Scientist: The target is a nuclear transport factor 2 family protein from Hyphomicrobiales.

Target sequence: MPSDPVWTLERSFWLEGASFYDAHLHAGAVMIFPHMGTLDRISIIESLAAASRWTEVEMEERHTAAADHTIVLTYLAVAHRDTDPPYRAFCSSTYVRTGDDWMMLAHQQTPQD

Starting nanobody: QVQLVESGGGLVQAGGSLRLSCAASESISSFLNIGWFRQAPGPEREFVATINMVNGNTYYRNSVKGRFTISRDNAKNTVYLQMNNMKPEDTAVYYCAASKRFEADTVRSYSYWGQGTQVTVSS

Predicted structure:
Amino acid sequence: MPSDPVWTLERSFWLEGASFYDAHLHAGAVMIFPHMGTLDRISIIESLAAASRWTEVEMEERHTAAADHTIVLTYLAVAHRDTDPPYRAFCSSTYVRTGDDWMMLAHQQTPQD
Amino acid sequence: QVQLVESGGGLVQAGGSLRLSCAASESISSFLNIGWFRQAPGPEREFVATINMVNGNTYYRNSVKGRFTISRDNAKNTVYLQMNNMKPEDTAVYYCAASKRFEADTVRSYSYWGQGTQVTVSS
């Protein structure tokens, strides 16, 4: 297998919308965003109807921790939008193997500033 | 084109109350977060309160917890800031702001801004 298909998925979670999330979020998925609290899968998908997506993201300081059927990614996200300075946050994401697919179970962002 | 219009600012004595309104030109359900920021003399706007439009959760700057309440009325496309037990340090221009992104961590996370309304708290 390539060293990490989950890094490709992680990038897509920053750039893509509802159909991508619906295909790759685990049934029990949760996400925590600054000043937004915890969103469950239903709330995440519903929010994407109104959401603007980032135009580009760089993932620096990457680390991977693995256990049976589970991969945890940590990284410093540098997300870009139009003319504003980039958004920078330390992130973690947990993926679990479901059949032949990796599904995101958890994601959390801690803004660097 | 989205417009946010604040109203309700003015002069109040310390210990008094004011209610600010933020009227949106479109449904407030189209945003993920709507919040209030303020700017006293100085360069930076500071976070005051936000409401998450998906789950209704609210978050407050520590210095205003228990005194200020953010709320919404979807039918009127309006978000409110009820400010009670006001103090001279609450004196500022108050701005309504809205975001369509999950990542709403700072002033820079909000893309839509009102013109601001002056709030002055006299001793």

Colleague: All the structures and binding outcomes here are predicted from models of the complex, not measured.

Scientist: Numbering sequentially along each chain, what does Lys100Tyr do in the nanobody's CDR3?

Colleague: It is predicted to be very damaging. Lys100 makes a backbone-to-backbone hydrogen bond with target Ser52, whereas the tyrosine mutant has no reliable docked position. The bond itself needs no particular side chain, so perhaps the bulky ring fits poorly. The starting nanobody remains the working design.

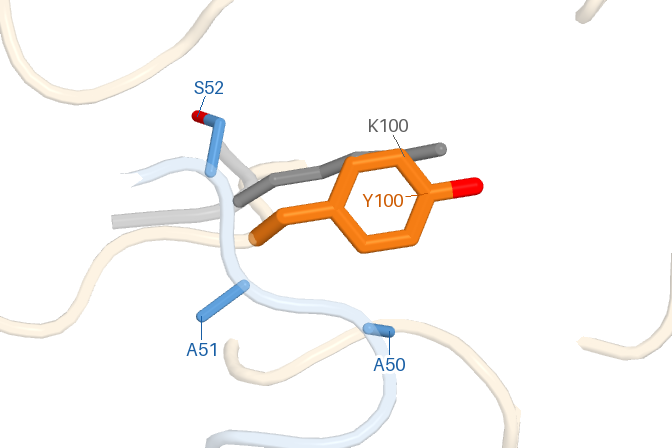
Lys100Tyr is shown near target Ala50, Ala51 and Ser52, with the old side chain gray, the new one orange and target residues blue. Dashes in these pictures mark polar contacts in a single prediction; the text counts only contacts that most of the models share.

Scientist: What about Asp105Ser, further along CDR3?

Colleague: That is predicted to be harmless, with no real gain, and is not kept. Aspartate rests against target Pro34 and Pro111, and serine against Pro34 and His35. The negative charge seems dispensable here.

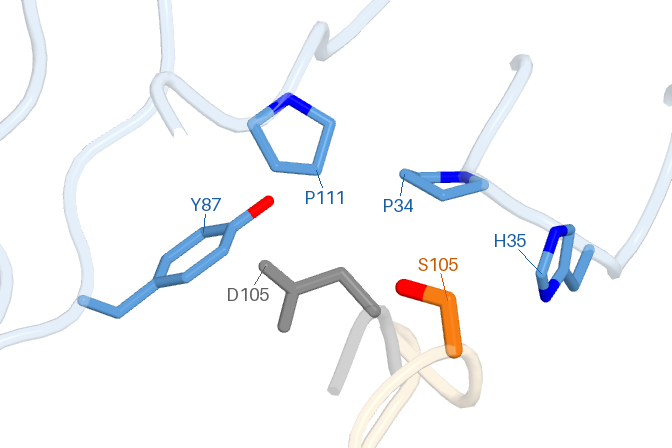
Asp105Ser is shown with target Pro34, His35, Tyr87 and Pro111.

Scientist: And Asn33Asp in CDR1?

Colleague: It scores far below the working design. Asn33 only grazes target His35 and Met36, yet with aspartate the complex cannot be modelled with confidence. The two side chains have nearly the same shape, so the new charge is a plausible cause.

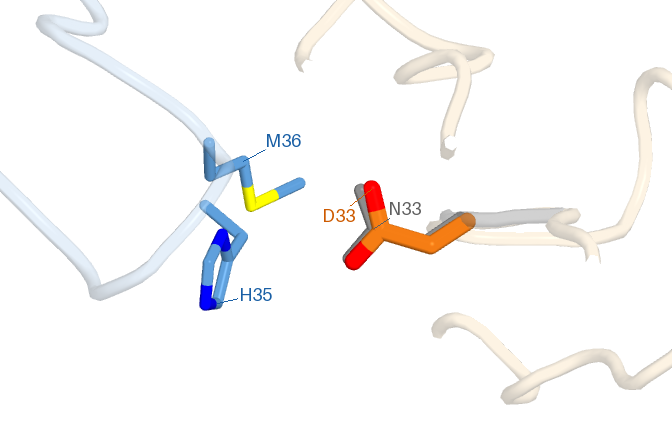
Asn33Asp, laid onto the earlier design's pose, is shown with target His35 and Met36.

Scientist: How does Asn33Glu compare with the working design?

Colleague: It too is predicted to be very harmful. The light contact with target His35 and Met36 again gives way to an uncertain placement. Both acids may pay a penalty for shedding water beside the greasy methionine, so Asn33 stays.

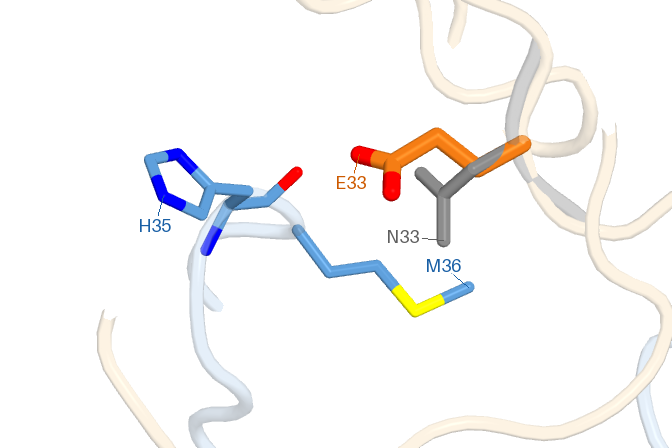
Asn33Glu, laid onto the earlier design's pose, is shown with target His35 and Met36.

Scientist: What happens with Arg101Phe in CDR3?

Colleague: The change is predicted to be helpful. Arginine lies against target Ser52, Trp54 and Arg81, putting two positive charges close together. Phenylalanine keeps those contacts and adds Arg53. It probably relieves repulsion while offering a flat ring that suits tryptophan and arginine neighbors. This becomes the working design.

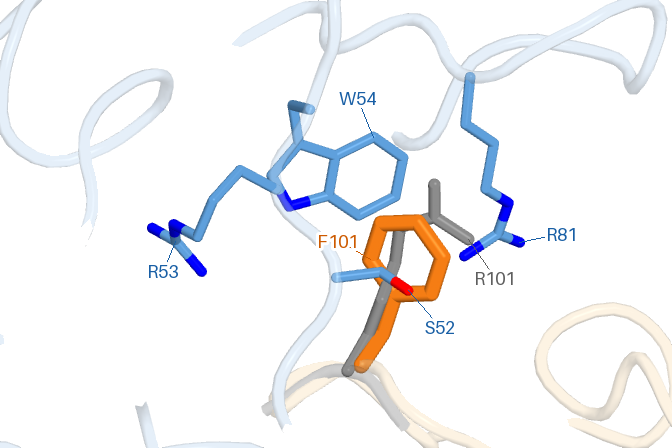
Arg101Phe is shown with target Ser52, Arg53, Trp54 and Arg81.

Scientist: Suppose Thr50Ser in CDR2 is combined with Phe101Ile?

Colleague: That mutant scores below the working design. Position 50 loses its faint contact with target His35, and isoleucine holds Trp54 and Arg81 but lets go of Ser52 and Arg53. A branched side chain may cover this patch less well than a ring, though either change could be responsible. Neither is kept.

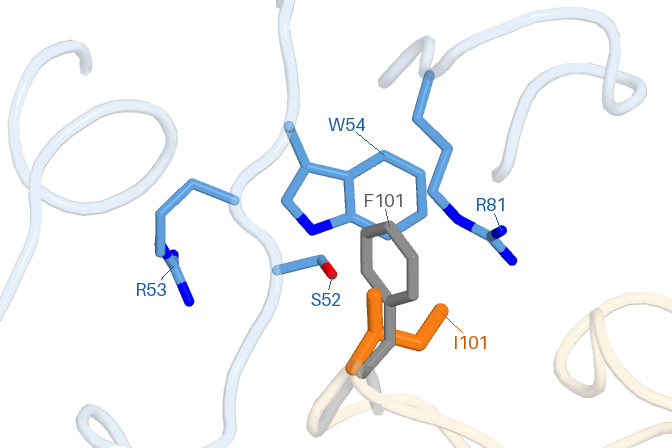
Phe101Ile is shown with target Ser52, Arg53, Trp54 and Arg81.

Scientist: What does Ser109Thr do in CDR3?

Colleague: It is predicted to be tolerated, leaving things about level. Serine brushes target Arg81, and threonine also brushes Trp54 and Tyr87. Such glancing contacts apparently add little, and Ser109 stays.

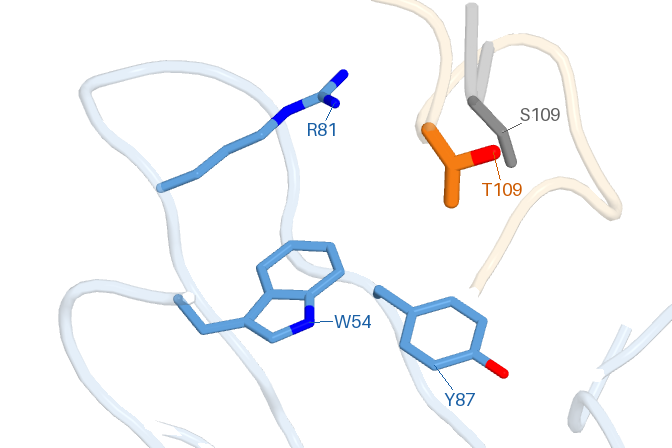
Ser109Thr is shown with target Trp54, Arg81 and Tyr87.

Scientist: And Ser30Asp in CDR1 with Ala104Ser in CDR3?

Colleague: Together they score about the same as the working design and are not adopted. Either residue at position 30 just skims target Ala50. The backbone of Ala104 hydrogen-bonds to target His35, while serine only lightly touches Pro34 and His35, so the pair loses that bond at no evident net cost.

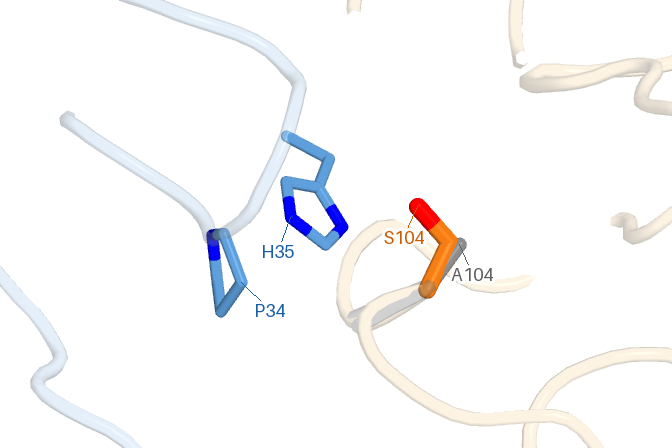
Ala104Ser is shown with target Pro34 and His35.

Scientist: How does Tyr59Met in CDR2 fare with Thr106Val in CDR3?

Colleague: The pair is predicted to be harmful. Tyr59 sits against target His35 and Met36 and hydrogen-bonds to the backbone of Met36 and Gly37. Methionine, lacking the ring and hydroxyl, keeps only the His35 contact. Thr106 has no lasting contact, and valine merely grazes His35. Losing tyrosine is the likelier cause, though it is not isolated, and both changes are dropped.

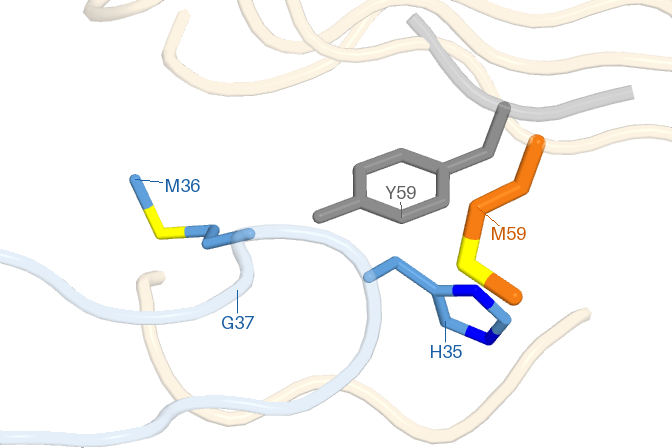
Tyr59Met is shown with target His35, Met36 and Gly37.

Scientist: What about Asp105Thr, Thr106Gly and Arg108Asp, all in CDR3?

Colleague: That combination is predicted to be advantageous, and it becomes the working design. Position 105 still meets target Pro34 and Pro111, and 106 still has no steady partner. Position 108 keeps its backbone hydrogen bond to target Arg81 and its contact with Pro85.

Elsewhere, binder Asn57 gains a hydrogen bond to the target's Met36 backbone, while Tyr59 loses its Met36 packing and Gly37 bond. An acid may suit the surroundings of Arg81 better than another arginine, and glycine may ease the loop's turn, but no single change can take the credit.

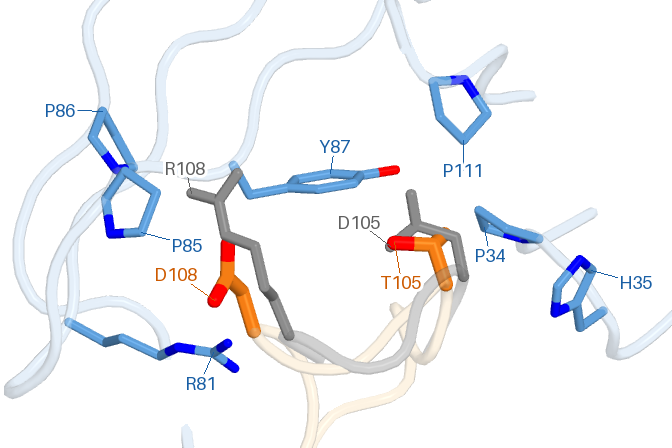
Asp105Thr and Arg108Asp are shown with target Pro34, His35, Arg81, Pro85, Pro86, Tyr87 and Pro111.

Scientist: From there, what does Asp108Gln do?

Colleague: It is predicted to be highly damaging. Glutamine keeps the backbone bond to target Arg81, but trades Pro85 for Tyr87 and a hydrogen bond to the Arg88 backbone. The nanobody shifts, gaining contacts with target His35 and Ser47 and a bond from its Tyr59 to the Met36 backbone. However, binder Asn52, Asn55 and Asn57 all lose their hold on Met36. The new contacts seem not to repay that disruption of CDR2, so Asp108 stays.

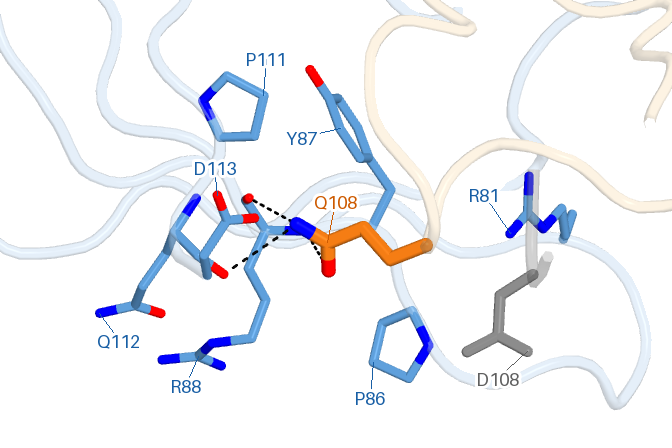
Asp108Gln is shown with target Arg81, Pro86, Tyr87, Arg88, Pro111, Gln112 and Asp113.

Scientist: And Ser30Asn and Asn33Leu in CDR1, with Asn57Tyr in CDR2?

Colleague: The mutant scores far below the working design and is set aside. Position 30 loses its slight touch on target Ala50, and Leu33 presses more fully against Met36. Tyr57 gives up asparagine's bond to the Met36 backbone and only skims Ser43.

The nanobody moves, picking up target His35, Glu46 and Ser47. But binder Asn55 loses its own Met36 bond, and binder Glu103 leaves target Tyr87 and Gln109. Those losses plausibly outweigh the added packing, whichever change triggers them.

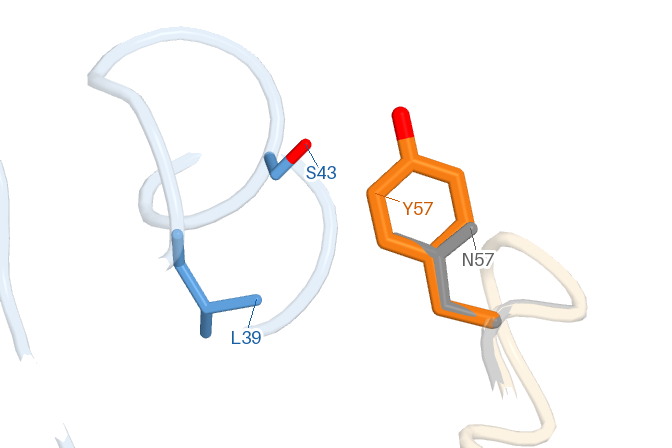
Asn57Tyr is shown with target Leu39 and Ser43, with the old binder laid onto the new pose.

Scientist: What comes of Ser30Met, Leu32Asn and Ala104Thr?

Colleague: They are predicted to be very harmful together, and none is kept. Position 30 still only grazes target Ala50. In CDR1, Leu32's packing against target Ser47 and Ala51 becomes a hydrogen bond to the Ser47 backbone. Thr104 leans on target Met36 in place of alanine's backbone bond to His35.

Despite new contacts elsewhere with target His35, Met36 and Ile44, binder Asn55, Asn57 and Phe102 all lose Met36. Reduced nonpolar cover on the helix and crowding around Met36 are both possible reasons.

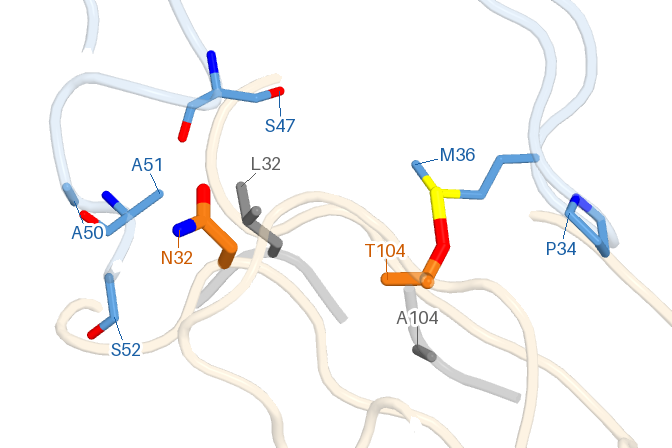
Leu32Asn and Ala104Thr are shown with target Pro34, Met36, Ser47, Ala50, Ala51 and Ser52.

Scientist: How about Lys100Asn, Phe101Arg and Asp108Arg in CDR3?

Colleague: This mutant scores well below the working design, by a large margin, and is dropped. Asn100 preserves the backbone bond with target Ser52. Arg101 keeps Trp54 and Arg81 but loses Ser52 and Arg53, and puts positive charge beside Arg81 again. Arg108 stays on Pro85 but swaps the Arg81 bond for one to the Pro86 backbone. Small gains at target His35 and Ser47 do not compensate. Repulsion would fit the earlier comparison at 101, though all three changes may contribute.

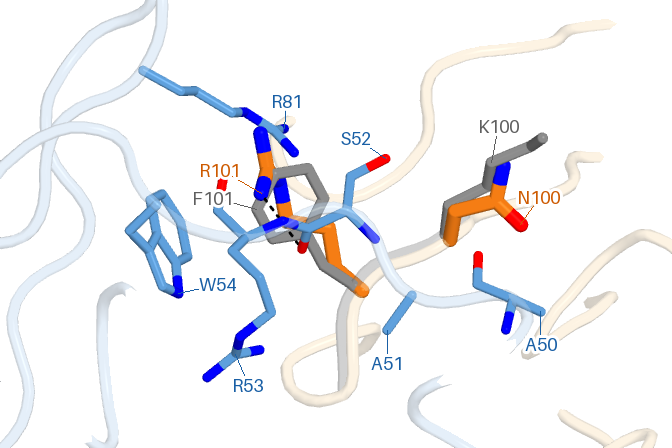
Phe101Arg and Lys100Asn are shown with target Ala50, Ala51, Ser52, Arg53, Trp54 and Arg81.

Scientist: What about Asn52Ala in CDR2 with Lys100Gln?

Colleague: The pair is predicted to be strongly advantageous and becomes the working design. Ala52 lies against target Met36 as asparagine does, and Gln100 retains the backbone bond with target Ser52. Binder Leu32 gains target Ala50, and binder Thr105 gains His35. These modest differences don't explain so large a gain. Alanine may suit the nonpolar methionine, and glutamine removes a positive charge near an arginine-bearing loop, but their effects can't be separated.

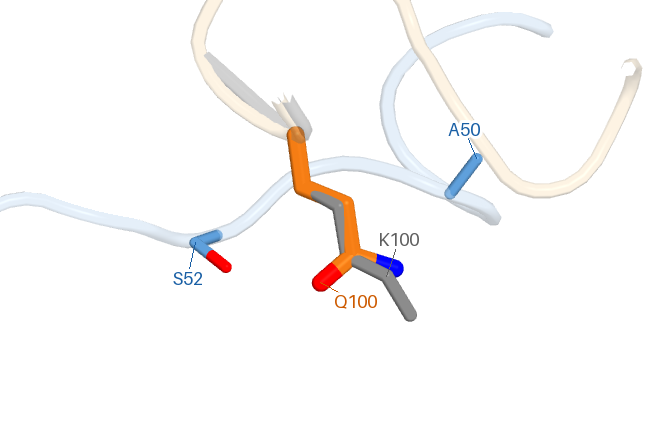
Lys100Gln is shown with target Ala50 and Ser52.

Scientist: And Ser109Asp?

Colleague: It is predicted to be harmless but scores about level, so serine stays. Aspartate turns a slight touch on target Arg81 into a salt bridge. The attraction may be offset by the cost of drawing both charges out of water.

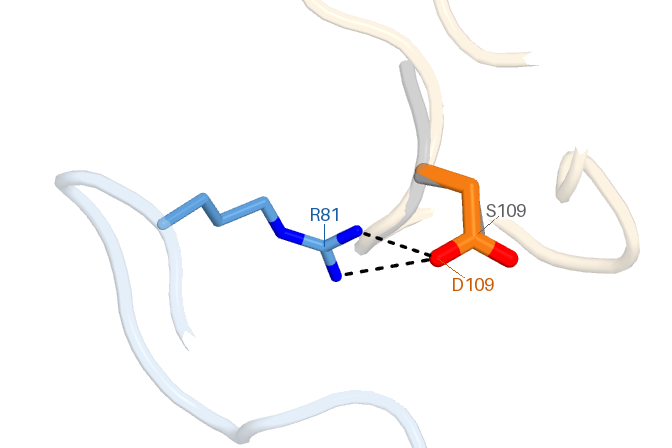
Ser109Asp is shown with target Arg81.

Scientist: Which design is best overall?

Colleague: The one carrying Asn52Ala, Lys100Gln, Arg101Phe, Asp105Thr, Thr106Gly and Arg108Asp. It scores far above the start, with a confidently modelled interface.

Final nanobody: QVQLVESGGGLVQAGGSLRLSCAASESISSFLNIGWFRQAPGPEREFVATIAMVNGNTYYRNSVKGRFTISRDNAKNTVYLQMNNMKPEDTAVYYCAASQFFEATGVDSYSYWGQGTQVTVSS

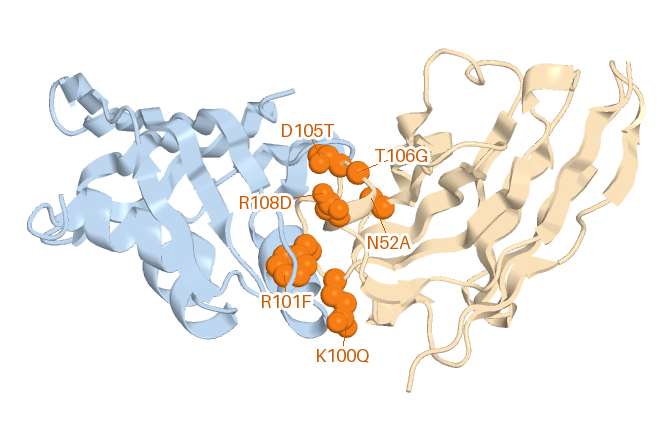
The whole final complex is shown with the target pale blue, the binder pale orange and side chains that differ from the start as orange spheres.

Scientist: So what does this target want from a binder?

Colleague: The predictions favor an aromatic ring at binder position 101, against target Ser52, Arg53, Trp54 and Arg81. Beside it, binder Phe102 covers the largely nonpolar patch of Phe33, Met36, Leu39, Ser47 and Leu48, and binder Glu103 hydrogen-bonds to Trp54 and Gln109, although no mutant varies either. Binder positions 100 and 108 supply backbone bonds to target Ser52 and Arg81, with glutamine and aspartate in the best combination.

Around target Met36, the favored design has nonpolar Leu32 and small Ala52, while its Asn55 and Asn57 bond to the target backbone and its Tyr59 rests on His35. Binder positions 105 and 109 accept several small polar residues.

The predictions argue against acids at binder position 33, tyrosine at 100, positive charge at 101 and glutamine at 108. They also disfavor changes that loosen CDR2 from target Met36, even when new contacts appear elsewhere.